A binder to this tyrosine-type recombinase/integrase from Enterobacteriaceae faced a mixed chemical problem: covering a largely helical surface of aliphatic and aromatic side chains while accommodating the polar and charged groups among them. The structures and binding outcomes described here were all computed, not measured.

Target sequence: MAKADHVTLLEFMWIHNKLNESSTTWADLWIALFMLKAECKRVICIKYSDIENNLLHLSATPKFAKRIVKLNDVVCNLIQRRKERYPDDIYVFQSKSNRVKGNVKPVTATAMNMALKEAAKHITGKNVSMKSALNIIGSGARKSAYPRFCVR

Starting binder sequence: QLPFDEPFSADSPEFFKLAREVVEEAFKELAEENEDLTPEEAERLVEEVMREMRRQRRRYMERARRRLRRQ

Folding the sequences together gives this model.
Amino acid sequence: MAKADHVTLLEFMWIHNKLNESSTTWADLWIALFMLKAECKRVICIKYSDIENNLLHLSATPKFAKRIVKLNDVVCNLIQRRKERYPDDIYVFQSKSNRVKGNVKPVTATAMNMALKEAAKHITGKNVSMKSALNIIGSGARKSAYPRFCVR
Amino acid sequence: QLPFDEPFSADSPEFFKLAREVVEEAFKELAEENEDLTPEEAERLVEEVMREMRRQRRRYMERARRRLRRQ
Repeated sequence: MAKADHVTLLEFMWIHNKLNESSTTWADLWIALFMLKAECKRVICIKYSDIENNLLHLSATPKFAKRIVKLNDVVCNLIQRRKERYPDDIYVFQSKSNRVKGNVKPVTATAMNMALKEAAKHITGKNVSMKSALNIIGSGARKSAYPRFCVR
Repeated sequence: QLPFDEPFSADSPEFFKLAREVVEEAFKELAEENEDLTPEEAERLVEEVMREMRRQRRRYMERARRRLRRQ
């Protein structure tokens, strides 16, 4: 199955739990991807300076128009906890890798997808990637019954 | 391989608190997009997901404990 495979809310949360064993940064990014529903490359690059009054300002790029996203309480609390733990970070999801040699850089999509592959290995047979957070289905919800009635 | 001692510990209220908040936001958004899903039905679905999550954790912990005893 391709990276477009959906995961259930249960699988999503078990993968979060497994990621948290190795890196709170990967675990937090996984939550943010689901809650924000924004393009993965834009979420990775969020800076604290992009956030004002619980609004996230995503600058325009050649591929994506400017967006302003209202943060829910889950994401607000996550960002606050990360700022308290890493007060000198510029990026919400900043790399702590020795390979960056002290340079200020966000984590990478490649590294996150590698971490997801390892975390999901014994939880599901599905092909899990960052895009899977955009395709969540509830294990207790009837997905087909509700998407048919949504105008979006 | 499954985590060892306490990846799904009964003493991890922080994980289940976060899980509930995430699931609640997911069904809140679903209810806002679907007129047929009332807030009461959304809340019932949240409880069903949380109940199943706890059941799966219990089954996992039981299986992990059995494996440790066999070693």

The starting design, which served as the first lead, laid its first helix across target Leu9, Met13, Trp14 and Phe34, while its second helix met target Leu10, Met13 and Trp14. Substituted positions below always belong to the binder.

The first mutant, with alanine in place of Ser12 and aspartate in place of Glu29, was far less likely to bind, by the model. Loop position 12 made no persistent contact either way. In the first helix, the shorter acid lost a marginal touch on target Met35 and Lys37. The binder shifted and its Met53 left target Trp14, but the local changes hardly explained so large a loss.

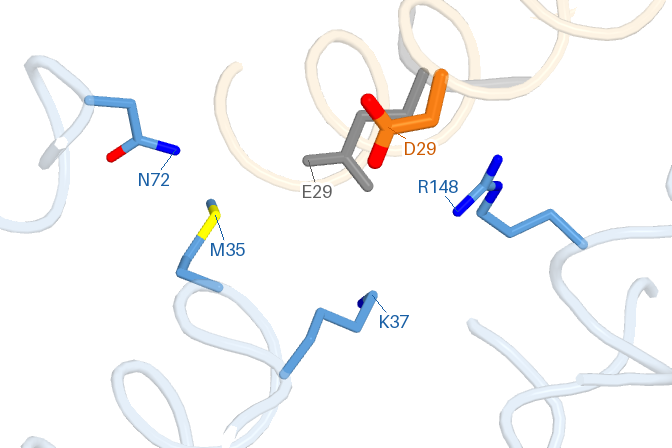
Aspartate in place of Glu29 near target Met35, Lys37 and Asn72, with the old side chain gray, the new one orange and target residues blue. In every panel, a dashed line is a polar contact in that particular model; some don't hold up in repeat predictions, and the text doesn't count them.

Alanine in place of Ser12, combined with asparagine in place of Arg57, was predicted to diminish binding. Both side chains at position 57, in the second helix, only grazed target Trp14, but the binder moved and its Met53 and Gln56 lost that ring. The recurring serine substitution may have disturbed the loop leading into the first helix.

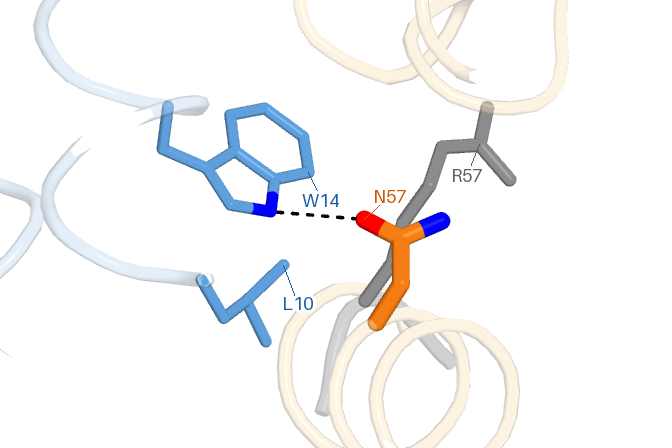
Asparagine in place of Arg57 near target Leu10 and Trp14, with the old binder overlaid on the new pose.

With leucine in place of Glu25 and methionine in place of Asn34, predicted affinity decreased. Leucine, in the first helix, kept target Met35 but lost Asn72, plausibly a better partner for a polar group. Methionine, in the loop between the helices, loosened contact with target Tyr146.

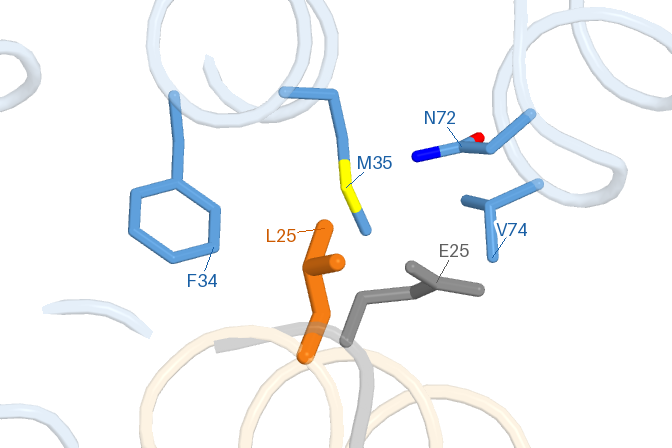
Leucine in place of Glu25 near target Met35, Asn72 and Val74.

Alanine in place of Asp11, valine in place of Phe15 and asparagine in place of Arg57 gave a much poorer predicted binder. Phe15, in the first helix, had spanned target Met13, Trp14, His16 and Asn17, whereas the small, branched valine reached only Asn17. Alanine gained a loop contact with target Trp14, evidently too little to compensate, and position 57 remained peripheral.

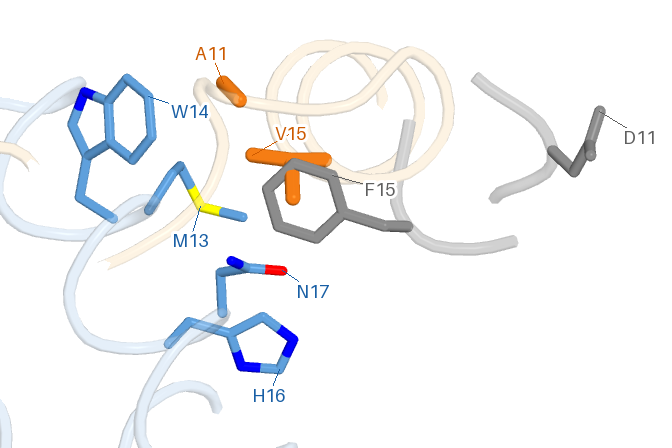
Valine in place of Phe15 and alanine in place of Asp11, with target Met13, Trp14, His16 and Asn17.

A mutant carrying leucine in place of Val23, serine in place of Glu25 and isoleucine in place of Glu52 was expected to be a weaker binder. Positions 23 and 52, one in each helix, retained target Leu9 and Leu10, respectively. Serine hydrogen-bonded to target Asn72 but lost Met35, suggesting that position 25 needed length as well as polarity.

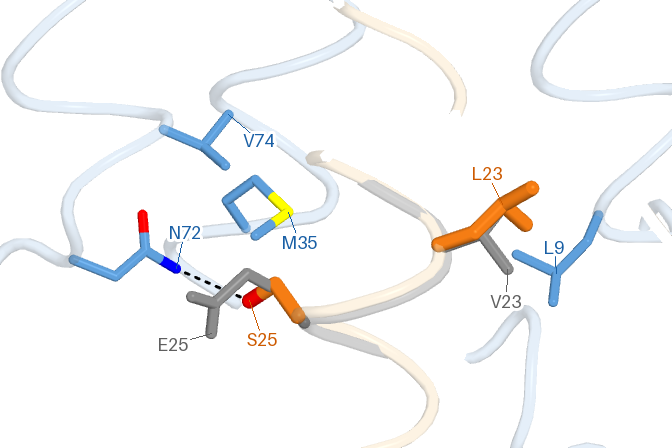
Serine in place of Glu25 and leucine in place of Val23, with target Leu9, Met35 and Asn72.

Alanine in place of Asp11, phenylalanine in place of Leu18 and valine in place of Ala26 were together predicted to boost binding. In the first helix, Leu18 had met only target His16, while the larger ring also reached Met13, Ile31 and Val74. Valine added target Ile137 to its contacts with Leu9 and Phe34, and alanine settled against Trp14. Fuller nonpolar packing was the likely cause, though no single substitution could be credited. All three were carried forward.

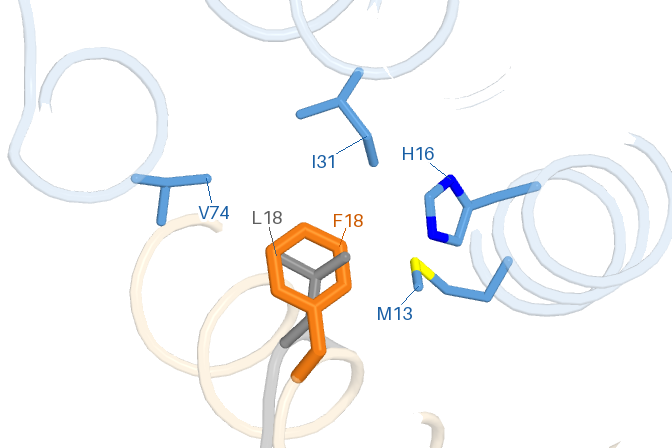
Phenylalanine in place of Leu18, with target Met13, His16, Ile31 and Val74.

Predicted affinity increased with threonine in place of Val49 and asparagine in place of Arg57, both in the second helix. Threonine, similar to valine in size, brushed target Leu9 as well as Leu10, asparagine still only grazed Trp14, and binder Leu45 gained target Tyr146. These small changes did not clearly explain the gain. This mutant became the current lead.

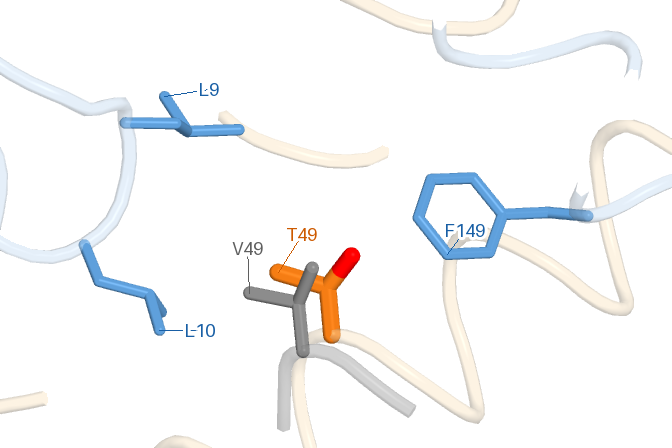
Threonine in place of Val49 near target Leu9, Leu10 and Phe149.

Valine in place of Phe4 and leucine in place of Tyr60 left predicted affinity essentially unchanged. The N-terminal loop lost a faint contact with target His122 and Ile123, while leucine gave the second helix a new one with Trp14. Neither substitution was retained.

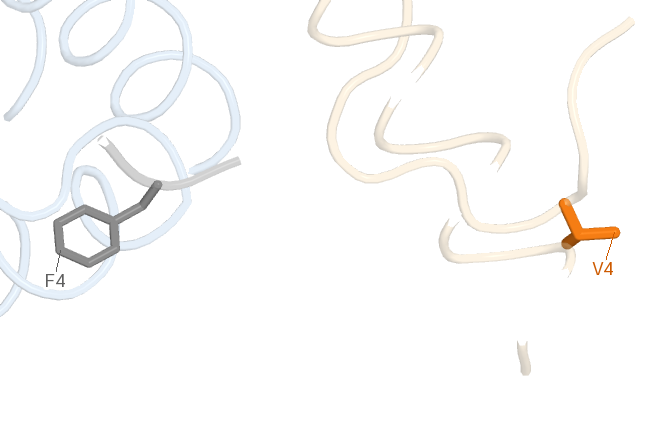
Valine in place of Phe4, with the old binder overlaid and no target residue close enough to draw.

Valine in place of Phe15, tyrosine in place of Phe27 and aspartate in place of Leu68 made binding far less likely, by the model. Valine again kept only target Asn17, the probable source of the loss. Tyrosine, in the first helix, just reached target Arg148, and position 68, late in the second helix, stayed clear of the target.

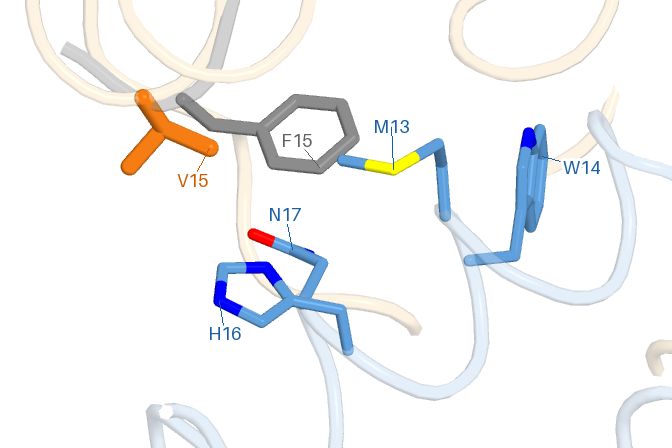
Valine in place of Phe15, with target Met13, Trp14, His16 and Asn17.

Tyrosine in place of Glu6, leucine in place of Phe15 and glycine in place of Glu29 yielded a poorer predicted binder. Tyrosine reached from the N-terminal loop to target Trp14 and Ile123 and hydrogen-bonded to Asn17. Leucine, however, kept only target Met13, so a larger aliphatic group did not reproduce the ring's coverage either. Glycine, which favors helices poorly, removed the current lead's salt bridge to target Lys37 and hydrogen bond to Asn72.

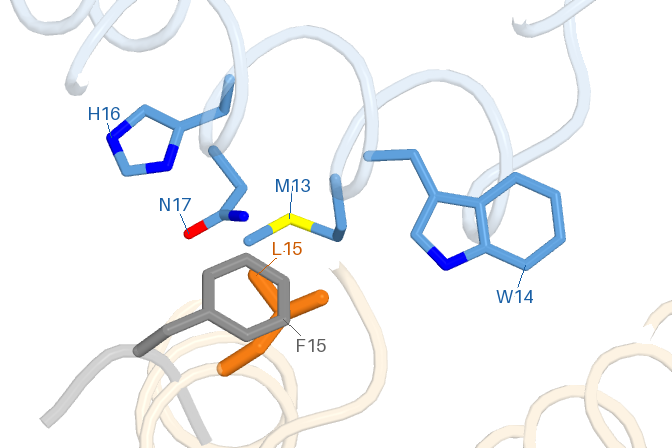
Leucine in place of Phe15 beside target Met13, Trp14, His16 and Asn17.

With tyrosine in place of Phe27 and aspartate in place of Glu29, binding was predicted to stay about the same. Tyrosine picked up target Tyr146 as binder Leu37 and Leu45 let go of it, perhaps an even exchange. Aspartate preserved the salt bridge to target Lys37 but not the hydrogen bond to Asn72.

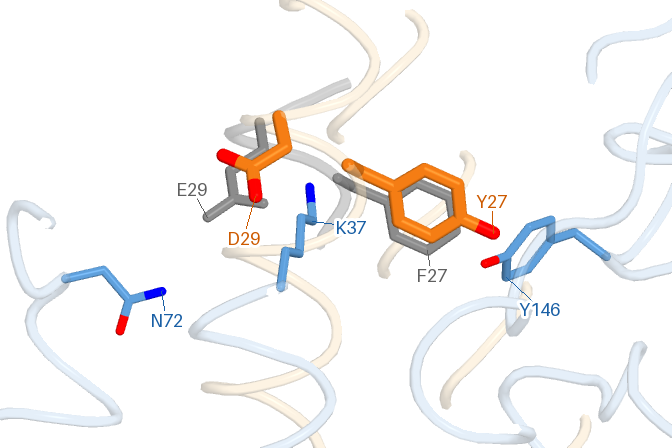
Aspartate in place of Glu29 and tyrosine in place of Phe27, with target Lys37, Asn72 and Tyr146.

Pairing valine in place of Phe15 with aspartate in place of Glu29 sharply decreased predicted affinity. Aspartate held target Asn72 but lost Lys37. Since the preceding mutant had tolerated it, the likelier cause was valine's retreat from target Met13, Trp14 and His16.

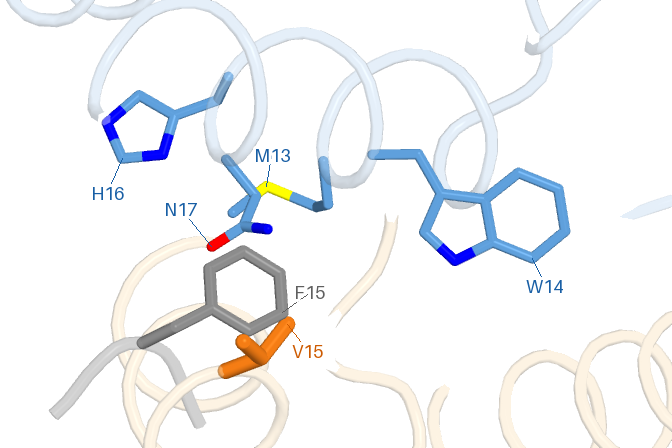
Valine in place of Phe15 near target Met13, Trp14, His16 and Asn17.

Valine in place of Phe15 alongside arginine in place of Glu43 was expected to give a much weaker binder. Position 43, in the second helix, had no lasting target contact with either charge. Valine touched target Met13 and Asn17, but Trp14 and His16 were lost and the binder shifted.

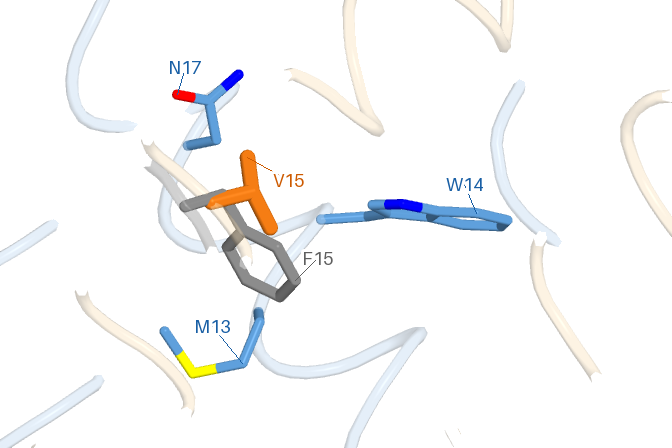
Valine in place of Phe15 near target Met13, Trp14 and Asn17, with the old binder overlaid.

Glutamate in place of Ala11, histidine in place of Glu29 and lysine in place of Leu37 were predicted to diminish binding greatly. Glutamate lost alanine's contact with target Trp14, consistent with an acid being ill suited to that ring. Histidine made neither of the polar bonds of Glu29, while lysine, in the connecting loop, still lay against target Tyr146.

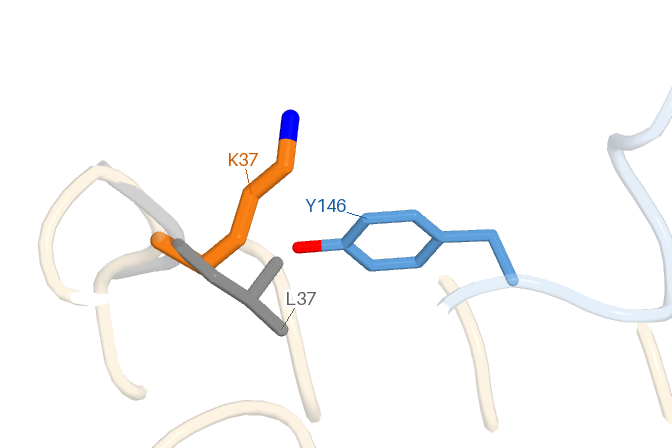
Lysine in place of Leu37 beside target Tyr146, with the old binder overlaid.

A mutant with aspartate in place of Glu6, tyrosine in place of Phe15 and glutamate in place of Arg44 was less likely to bind, by the model. Positions 6 and 44, in the N-terminal loop and second helix, had little or no target contact. Tyrosine hydrogen-bonded to target His16 and the backbone of Met13 and Asn17 but lost Trp14, while binder Phe18 lost target Met13 and Val74. Satisfying the hydroxyl may have cost nonpolar packing.

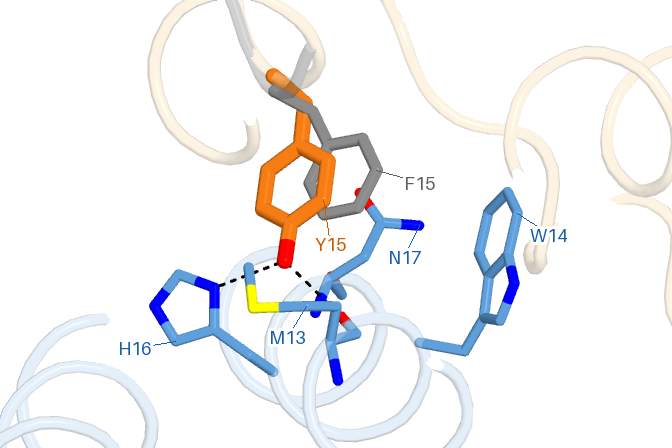
Tyrosine in place of Phe15, with target Met13, Trp14, His16 and Asn17.

Valine in place of Phe4 together with aspartate in place of Glu29 produced a comparable predicted binder. Neither new residue held a target contact, implying that the current lead could spare both its faint Phe4 contact and its bonds to target Lys37 and Asn72.

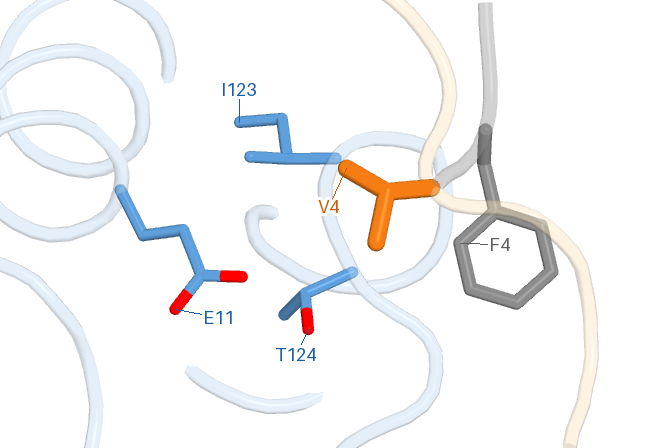
Valine in place of Phe4 near target Glu11, Ile123 and Thr124, with the old binder overlaid.

Predicted affinity changed little with isoleucine in place of Val23 and lysine in place of Glu29. The larger isoleucine sat more firmly on target Leu9, whereas lysine lost target Lys37 and Asn72. Either the effects offset each other or those polar bonds contributed little.

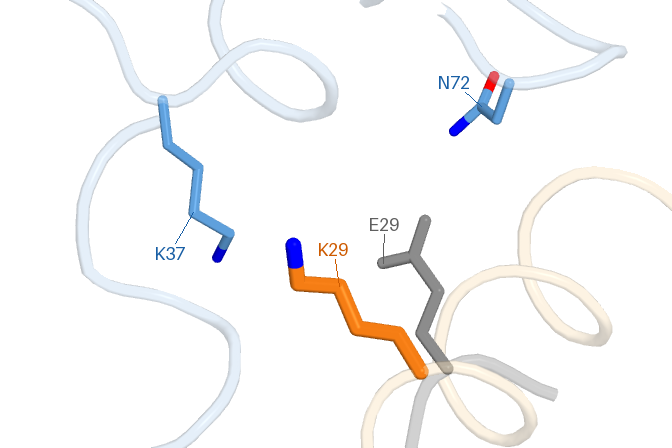
Lysine in place of Glu29 near target Lys37 and Asn72.

Aspartate in place of Ser9, alanine in place of Val23 and methionine in place of Gln56 gave a far poorer predicted binder. In the N-terminal loop, serine's hydrogen bond to target Glu21 gave way to a presumably repulsive pairing of two acids. Methionine, in the second helix, traded a hydrogen bond to target Trp14 for nonpolar contact with Leu10 and Trp14. Alanine, like valine, only brushed target Leu9.

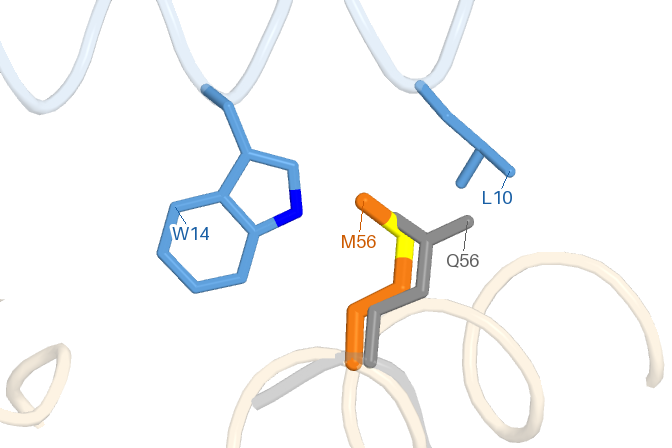
Methionine in place of Gln56, with target Leu10 and Trp14.

Serine in place of Asp5 with valine in place of Phe15 was expected to make a much weaker binder. Loop position 5 engaged the target in neither form, and valine once more held only target Asn17, pointing to the missing ring.

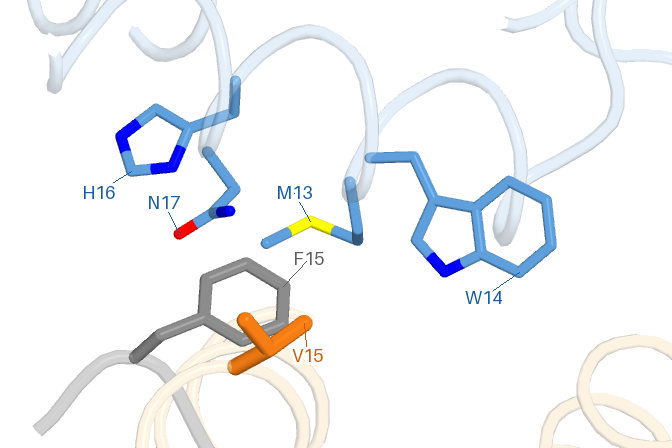
Valine in place of Phe15 against target Met13, Trp14, His16 and Asn17.

The best design overall was the seventh mutant, a better predicted binder than the start, with a confidently modelled interface. It carried the substitutions Ala11, Phe18, Val26, Thr49 and Asn57.

Final binder sequence: QLPFDEPFSAASPEFFKFAREVVEEVFKELAEENEDLTPEEAERLVEETMREMRRQNRRYMERARRRLRRQ

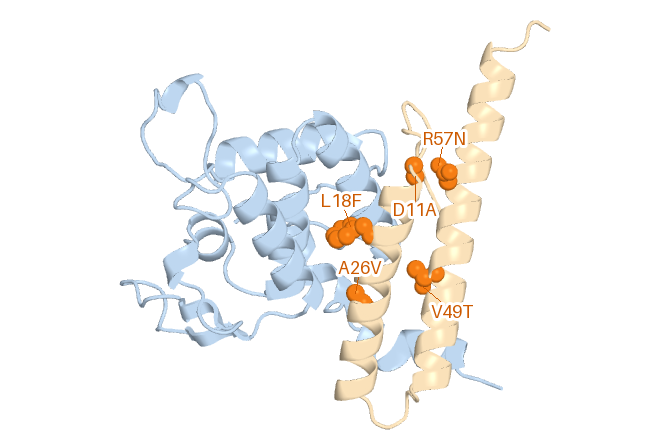
The final complex, with the target pale blue, the binder pale orange and side chains that differ from the start as orange spheres.

The predictions favored broad nonpolar coverage of target Met13, Trp14 and His16, most clearly through phenylalanine at binder position 15: every mutant with valine, leucine or tyrosine there lost predicted affinity. As a group, they also favored phenylalanine at 18 reaching target Ile31 and Val74, valine at 26 against Leu9 and Phe34, and alanine at 11 against Trp14. Thr49 and Asn57 were favored as a pair, for unclear reasons.

Around this core, the predictions supported keeping hydrogen-bond donors at binder positions 9 and 56, facing target Glu21 and Trp14, and a long polar side chain at 25, between target Met35 and Asn72. Positions 4 and 29 appeared more tolerant in the final design. Acids at 9 or 11 and alanine at 12 looked best avoided, although each was tested only alongside other substitutions.